Computed edits to a 63-residue minibinder against a cupin domain-containing protein

The surface covered by the binder is a largely nonpolar face of the target, built from one strand with the loop after it, parts of neighboring strands, and an aromatic stretch near the end of the chain, with a few charged and polar residues among them. The target is a cupin domain-containing protein from a Deltaproteobacteria bacterium; cupins share a small beta-barrel fold. The binder is a minibinder with three helices and a short C-terminal tail. Plausible as they may be, the binding effects described here are only predictions, and the structures are models too.

Target sequence: MVKYLVEQEVKGDVFPEPFARTIKHLASPQTLGTQKIWLGIDEIQPHNSSNGHAHGGQEEVFFFLSGQGQVKLNEEEIEVGPGYCVFCPMGSFHQVINPGETILRFVAVVSPPFTPEGFGSSHGKTRKG

Starting design: MRSRAFREAVRENRRRVEALARERGDEFLPPAFEVFLEQARDMDADELRRRFELFLLAYLYYG

In silico complex, binder last:
């Protein structure tokens, strides 16, 4: 039996400023039942960002769909927009920043997925952007 | 409105949020949880627990 979601029908988790964004869980252990992949949509509001953090055991990829923004990866920063694909290696600090006036919308892929037992990361300090 | 089971789930989740926020020094997690609760007010307790886990994963780790 085919398992699927329709992205526009997923409400997502909505966060307030300074991390005002919507994150839609599409493919995950908790949704479609994937074992090794999390895939979702992230929509960052103007003048907001993701929480900056690092993962010791996960790789992450961003694929940008619309808007303009920046990805900070460790001590580096690049400008991003539609069609950019950015790889965040295991252990890297990363943050996606929307300094603009339109929504920054992208696919995020994480492997392996995080589990609830992973709460309490040592890199949990949140920065106001 | 809200059942006893719902209120108990909220209290349990709030304790987890407050403990995690203290451990991480994260002043923004408790306000984000209150926004989550506003969106969850019509859920039953089981759905609230499932959605809370997704909310935390998204807040802490995804994007």
């Amino acid at each position: 039996m085919v398992k699927y979601l329709v992205e526009q029908e997923v409400k997502g988790d909505v966060f307030p400023e300074p991390f005002a964004r919507t994150i839609k869980h599409l493919a995950s252990p908790q949704t479609l039942g994937t074992q090794k992949i999390w895939l979702g949509i992230d929509e960052i509001q103007p003048h907001n960002s993701s929480n900056g953090h690092a993962h010791g055991g996960q790789e992450e990829v961003f694929f940008f769909l619309s808007g303009q923004g920046q990805v900070k990866l460790n001590e580096e920063e690049i400008e991003v927009g539609p069609g950019y694909c950015v790889f965040c290696p295991m252990g890297s600090f990363h943050q996606v920043i929307n300094p603009g006036e339109t929504i920054l919308r992208f696919v995020a892929v994480v492997s392996p997925p995080f589990t609830p037992e992973g709460f309490g990361s040592s890199h949990g300090k949140t920065r106001k952007g | 409105m809200r059942s006893r089971a719902f209120r108990e789930a909220v209290r349990e989740n709030r304790r987890r949020v407050e403990a995690l926020a203290r451990e991480r020094g994260d002043e923004f997690l408790p306000p984000a949880f209150e926004v989550f609760l506003e969106q969850a007010r019509d859920m039953d307790a089981d759905e609230l627990r499932r959605r809370f886990e997704l909310f935390l994963l998204a807040y802490l780790y995804y994007g």

In the starting model, helix 2 of the binder lay along target residues Val14 to Phe19, with binder Phe28 against Pro18 and Phe19. Helix 3 supplied most of the interface: binder Arg51 formed a salt bridge with target Asp13, Phe55 and Tyr59 lay against Phe15, and Leu56, Leu57 and Leu60 met Phe119. In the tail, binder Tyr62 reached His25, Trp38, Val110 and Phe114. The starting design was the first template, and each candidate was compared with the template of the moment.

The first candidate carried R51K and Y59S, both in helix 3. Arg51 had held the salt bridge with target Asp13, and Tyr59 had rested on target Phe15. Predicted binding was much weaker, and the template was kept. The model gave no reliable placement, so the new contacts cannot be read. Lysine keeps the positive charge, whereas serine has no aromatic ring to set against Phe15, which may have contributed; the pair cannot be separated.

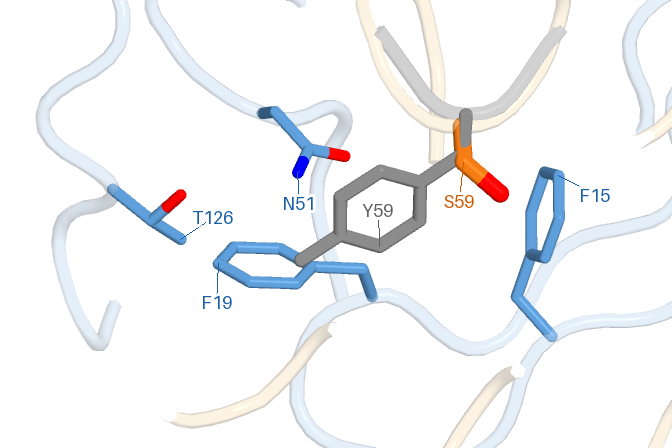
Close-up of Y59S, with the variant laid onto the earlier design's pose, showing the old side chain in gray, the new one in orange, and target residues including Phe15 and Phe19 in blue. Dashes in these pictures mark polar contacts in a single prediction; the description keeps to bonds found in a majority of the models.

Next came E53I and L57R, also in helix 3. Glu53 had been in contact with target Pro116, while Leu57 had sat among Phe114, Thr115 and Phe119. This candidate was predicted to bind much more weakly, and the template did not change. Again the model offered no dependable pose. A likely factor is the charge that arginine brings to a mostly aromatic, nonpolar patch.

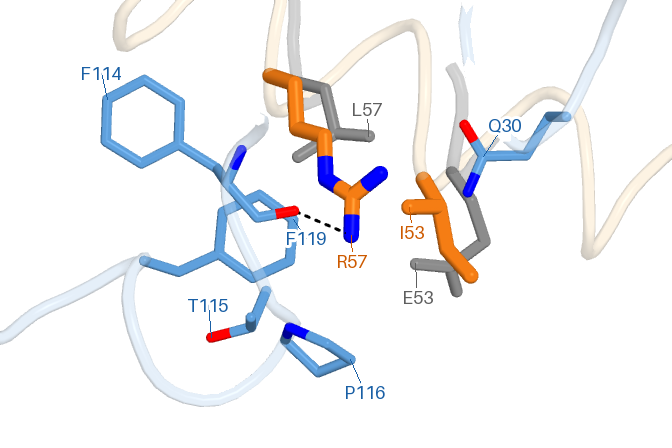
Close-up of L57R and E53I near target residues Phe114, Thr115, Pro116 and Phe119.

Another candidate combined R24K in helix 1 with L54M and Y61G in helix 3. Arg24 had no steady target contact. Leu54 had touched target His25 and Gln30 and hydrogen-bonded to His25 through its backbone. Tyr61 had lain against Phe114, Gly118 and Phe119, with further hydrogen bonds to His53, His55 and Gly118. Predicted binding was stronger, and all three edits were carried into the template. Lys24 still met nothing, Met54 repeated the contacts of leucine, and Gly61 made only slight contact with the target. Binder Leu56 also lost Phe119, and Gly63 its hydrogen bond to Ser50. The gain therefore came despite fewer contacts, which do not explain it.

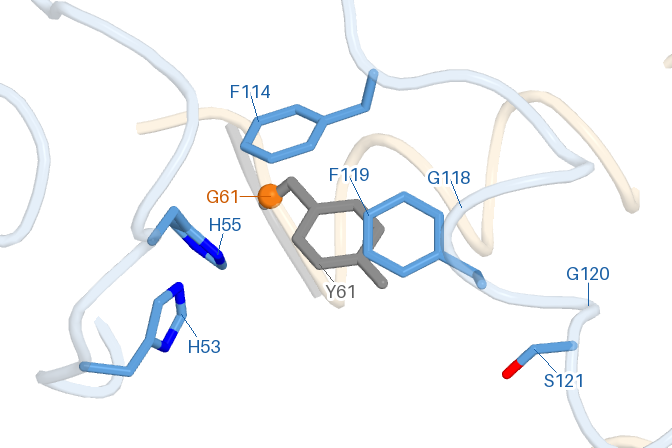
Close-up of Y61G near target residues His53, His55, Phe114, Gly118 and Phe119.

The following candidate paired M54L, which restored the original leucine, with L60F. Met54 had touched target His25 and Gln30, and Leu60 had touched Phe119 while its backbone bonded to His55. Predicted binding was weaker, so methionine and leucine stayed in the template. Both new residues reproduced the old contacts, and binder Gly63 even regained its hydrogen bond to Ser50. Nothing in the contacts accounts for the result.

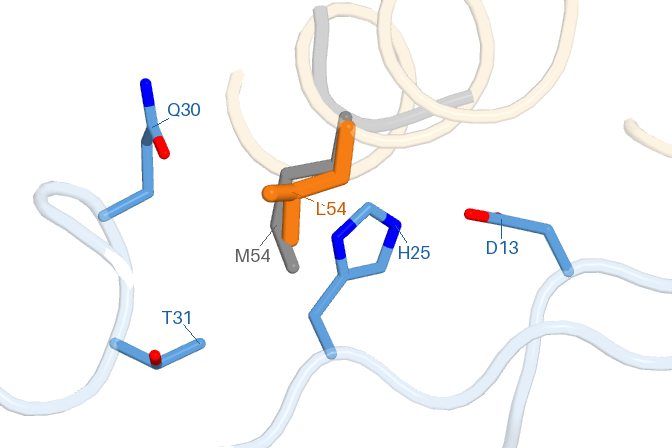
Close-up of M54L near target residues Asp13, His25, Gln30 and Thr31.

E23R in helix 1 and A32G in helix 2 were tried together. Glu23 had no steady partner on the target, and Ala32 had rested on Pro16. The prediction was much weaker binding, with the template unchanged. No trustworthy pose was obtained. Glycine lacks even the small methyl group that alanine had set against Pro16, and E23R reverses a charge; either could matter.

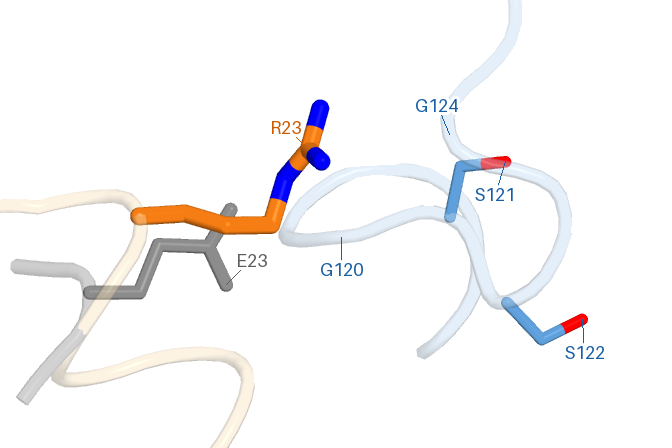
Close-up of E23R near target residues Gly120, Ser121, Ser122 and Gly124.

In another candidate, M54Y and F55W placed two larger aromatic residues side by side in helix 3. Met54 had contacted target His25 and Gln30, and Phe55 had contacted Phe15. Binding was predicted to be much weaker, and neither edit was kept. Tyr54 now met Gln30 and Pro116 but had lost His25, including the backbone hydrogen bond. Trp55 held Phe15 and added Asp13. Binder Tyr59 also reached Phe19, and Gly63 bonded to Ser50. The added bulk may have cost the fit around His25.

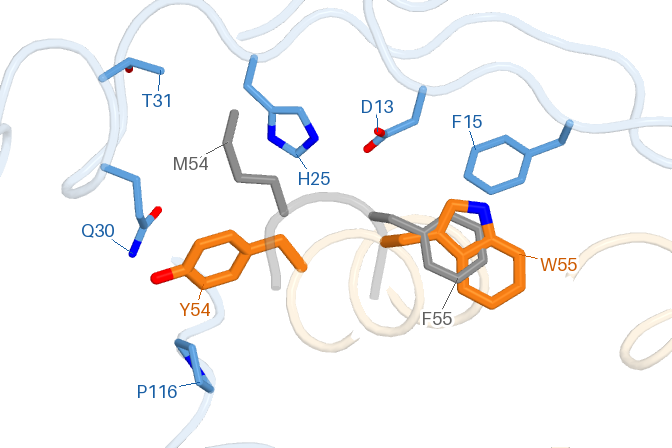
Close-up of M54Y and F55W near target residues Asp13, Phe15, His25, Gln30 and Pro116.

M54N was then combined with Y59I. As before, Met54 had touched target His25 and Gln30, and Tyr59 had touched Phe15. Predicted binding came out weaker, and the template stood. Asn54 retained both its contact and its backbone hydrogen bond with His25 but lost Gln30, while Ile59 still lay against Phe15. Binder Phe28 gained Phe15 and Pro16. Asparagine is shorter and more polar than methionine, which may have left less nonpolar contact at position 54.

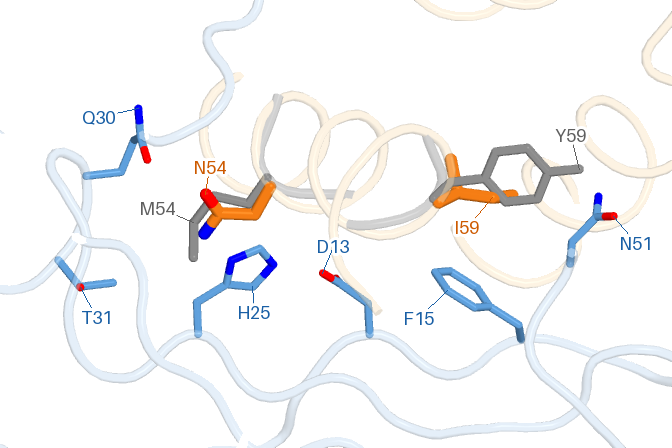
Close-up of M54N and Y59I near target residues Phe15, His25 and Gln30.

A further candidate carried Q39N in helix 2 and Y59H in helix 3. Gln39 had only grazed target Val14, and Tyr59 had rested on Phe15. Predicted binding was stronger, and both edits entered the template. Asn39 touched Val14 as lightly as glutamine had, and His59 kept the contact with Phe15. Binder Ala32 moved from Pro16 to Phe15. Histidine offers a smaller, more polar aromatic ring at this position, a possible advantage, though the pair was not separated.

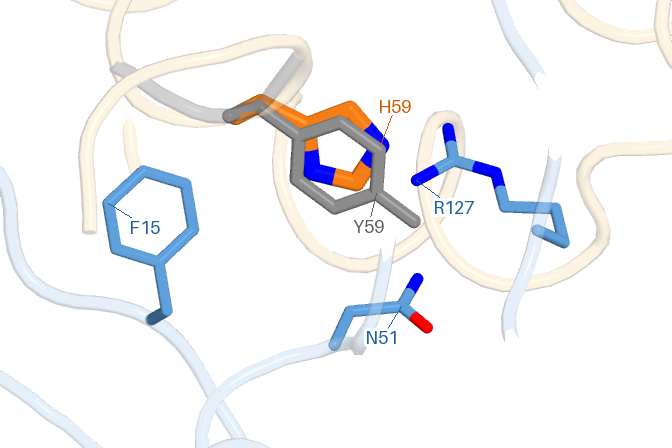
Close-up of Y59H near target residues Phe15, Asn51 and Arg127.

D26R, in the loop before helix 2, was tried with R50T at the start of helix 3. Asp26 had no steady contact, and Arg50 had only brushed target Gln30. The outcome was much weaker predicted binding, and the template was retained. Arg26 lightly touched Asn51, and Thr50 still brushed Gln30. Binder Met54 gained Thr31 and Ala58 gained Asp13, but Ala32 and Phe55 lost Phe15, and Val35 lost Pro16. The loss of nonpolar contact with Phe15 and Pro16 is the likeliest reason.

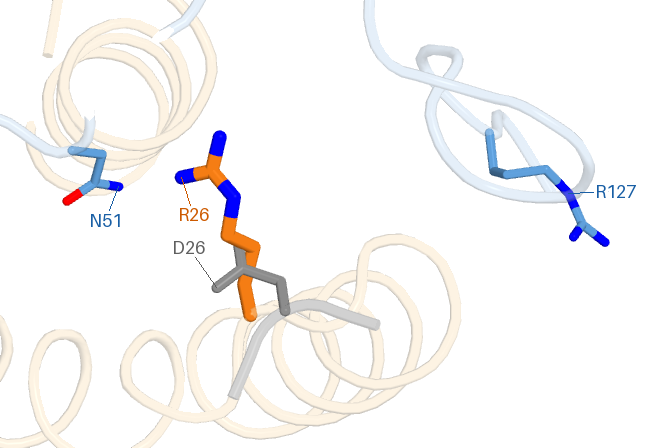
Close-up of D26R near target residues Asn51 and Arg127.

The next pair was H59M and G61F. His59 had lain against target Phe15, and Gly61 had hydrogen-bonded through its backbone to His53 and His55. Predicted binding was much weaker, and histidine and glycine remained. Met59 still met Phe15, while Phe61 covered Phe114, Gly118 and Phe119 but gave up both backbone bonds. Binder Met54, Phe55 and Leu56 gained Thr31, Asp13 and Phe119, respectively. However, Ala32 and Phe55 lost Phe15, and Val35 lost Pro16. The bulk of Phe61 may have been gained at the expense of these other contacts.

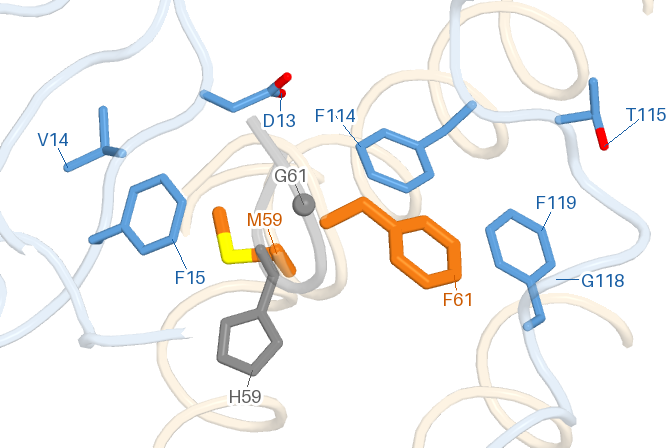
Close-up of G61F and H59M near target residues Phe15, Phe114, Gly118 and Phe119.

L20V and F55L trimmed two nonpolar side chains. Leu20, in helix 1, had grazed target Phe119, and Phe55 had lain against Phe15. The candidate was predicted to bind more weakly, and the template was unaltered. Val20 lost its slight contact. Leu55 kept Phe15 and added Asp13, but without an aromatic ring, which may be why the extra contact did not help.

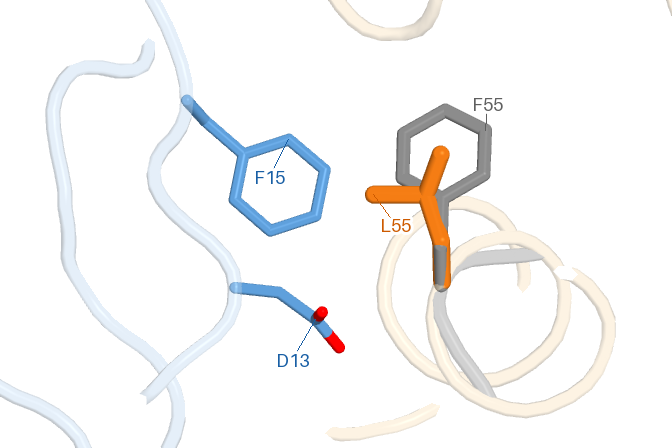
Close-up of F55L near target residues Asp13 and Phe15.

Three edits came together in D26W, V35F and H59M. Asp26 had touched nothing steadily, Val35 had met target Pro16, and His59 had met Phe15. Predicted binding was much weaker, so none was adopted. Trp26 found no steady contact, Phe35 reached Val14, Phe15 and Pro16, and Met59 stayed on Phe15. Binder Phe28 lost Pro18, and Ala32 returned from Phe15 to Pro16. Phe55 gained Asp13, and the backbone of Leu60 bonded to His55. The larger ring at position 35 may have disturbed its neighbors, but the contacts alone do not settle the matter.

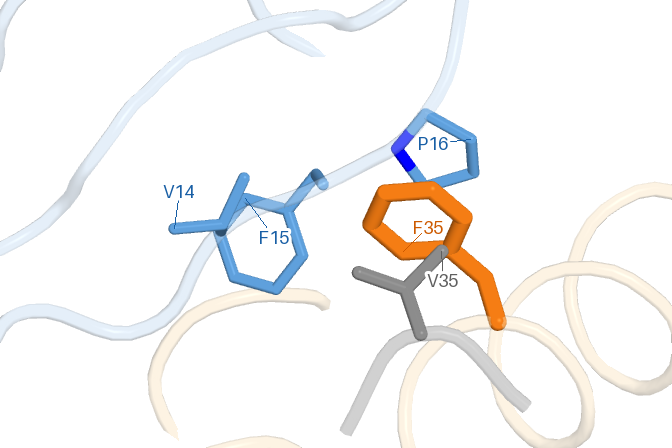
Close-up of V35F near target residues Val14, Phe15 and Pro16.

F28V and F55K replaced two aromatic residues, one in helix 2 and one in helix 3. Phe28 had contacted target Pro18 and Phe19, and Phe55 had contacted Phe15. Much weaker binding was predicted, and both phenylalanines were kept. The model did not settle on a pose it could support. Valine is smaller and lysine is charged, so both edits probably reduced nonpolar contact.

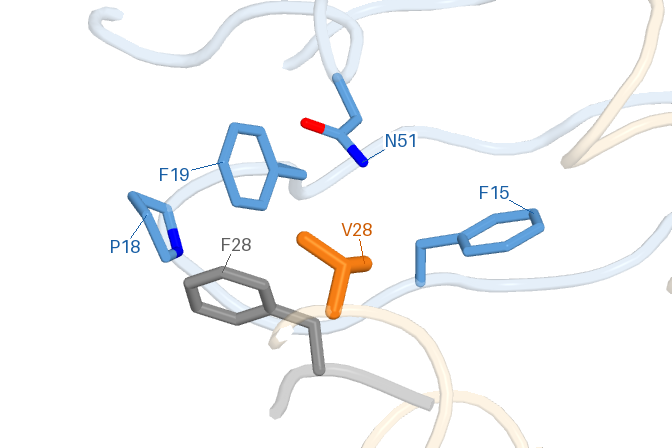
Close-up of F28V near target residues Phe15, Pro18 and Phe19.

A32Q and A58N replaced two small alanines with larger polar residues. Ala32 had rested on target Phe15, and Ala58 on Phe15 and Ile23. Binding was predicted to be much weaker, and the alanines stayed. Gln32 met Pro16 instead, while Asn58 formed hydrogen bonds to Asp13 and His25 but lost Ile23. Binder Leu20 gained Phe119. Phe55 lost Phe15, and the backbone bonds from Met54 to His25 and from Tyr62 to Arg21 disappeared. Polar bulk at a closely packed, largely nonpolar site is a plausible cause.

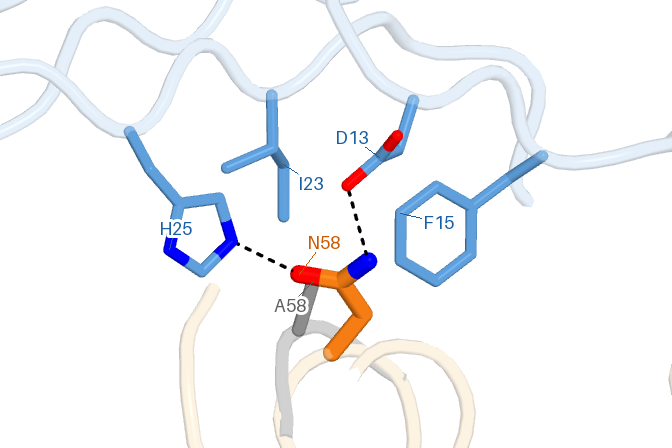
Close-up of A58N near target residues Asp13, Phe15, Ile23 and His25.

P31R in helix 2 was joined by a second test of L60F. Pro31 had only skimmed target Pro16, and Leu60 had lain against Phe119. Predicted binding was stronger, and both edits became part of the template. The Arg31 side chain hydrogen-bonded to the backbone of Glu17. Phe60 stayed on Phe119, with backbone bonds to His53 and His55, and binder Ala58 gained Asp13. The new arginine bond, which proline's side chain could not make, may have helped. L60F had earlier been part of a weaker candidate, so its own effect remains unclear.

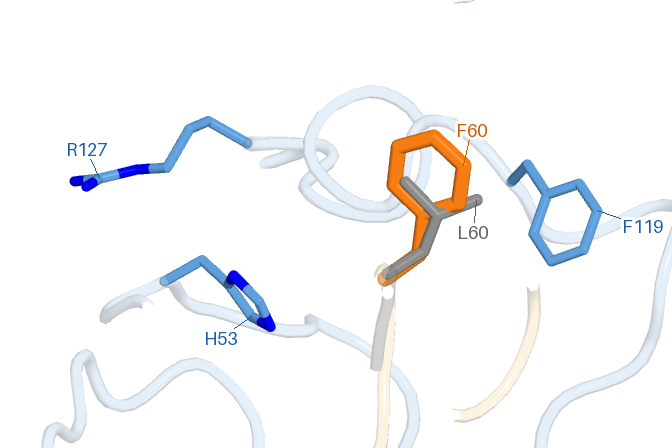
Close-up of L60F near target residues His53, Phe119 and Arg127.

M54R and A58L were then tested in helix 3. Met54 had contacted target His25 and Gln30, and Ala58 had contacted Asp13, Phe15 and Ile23. The prediction was much weaker binding, and the template was left as it was. No reliable pose emerged. Arginine puts a charge where methionine had none, and leucine is bulkier than alanine; either may have upset the fit.

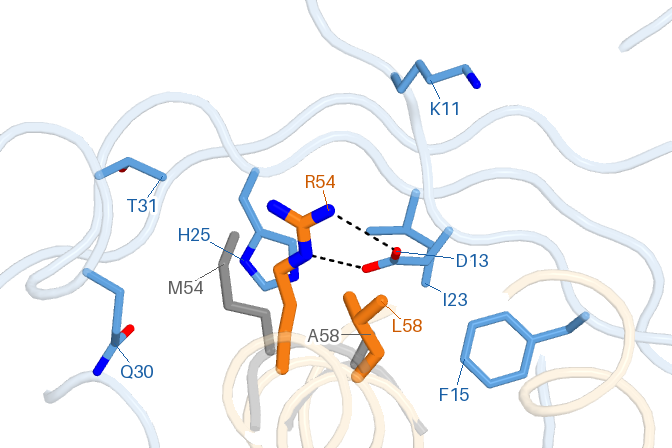
Close-up of A58L and M54R near target residues Asp13, Phe15, Ile23, His25 and Gln30.

No further candidates were tried, and the template at this point was the overall best. It carried R24K, P31R, Q39N, L54M, Y59H, L60F and Y61G, and its predicted binding was much stronger than that of the starting design.

Final design: MRSRAFREAVRENRRRVEALAREKGDEFLPRAFEVFLENARDMDADELRRRFEMFLLAHFGYG

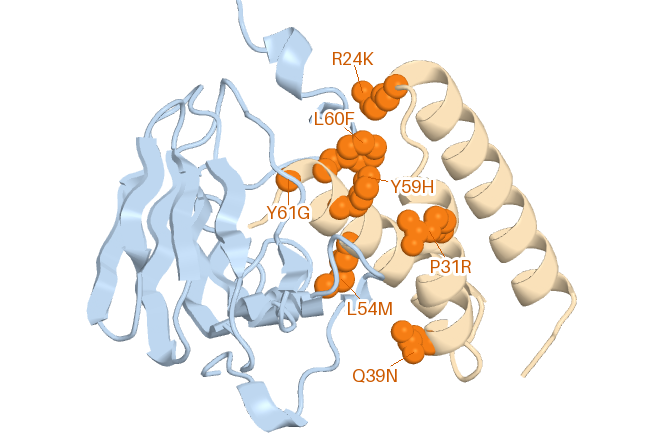
The whole final complex, with the target in pale blue, the binder in pale orange, and the side chains that differ from the start shown as orange spheres.

Taken together, the predictions favor a binder that sets nonpolar and aromatic side chains from helices 2 and 3 against target Phe15 to Phe19 and Phe114 to Phe119. Every candidate combined edits, so the lessons for single positions are provisional. Phenylalanine is favored at binder positions 28 and 55: valine at 28, and tryptophan, leucine or lysine at 55, all appeared in weaker candidates. Alanine suits positions 32 and 58, where both smaller and larger replacements at 32, and larger ones at 58, accompanied losses. Position 54 favors methionine, an uncharged, flexible chain beside His25 and Gln30. At position 59 histidine fared best; isoleucine and methionine also reached Phe15, so contact alone is not enough. Glycine is favored at 61 over bulky aromatic residues, and arginine at 31 can bond to the Glu17 backbone. Arg51 pairs with Asp13, Leu57 fills the Phe114 and Phe119 patch, and Tyr62 and Gly63 anchor the tail, though these last two were never varied. The clearest thing to avoid is charge where the binder meets nonpolar surface: L57R, F55K and M54R all appeared in candidates with much weaker predicted binding. Extra contacts are also a poor guide by themselves, since several candidates gained them and were still predicted to bind more weakly.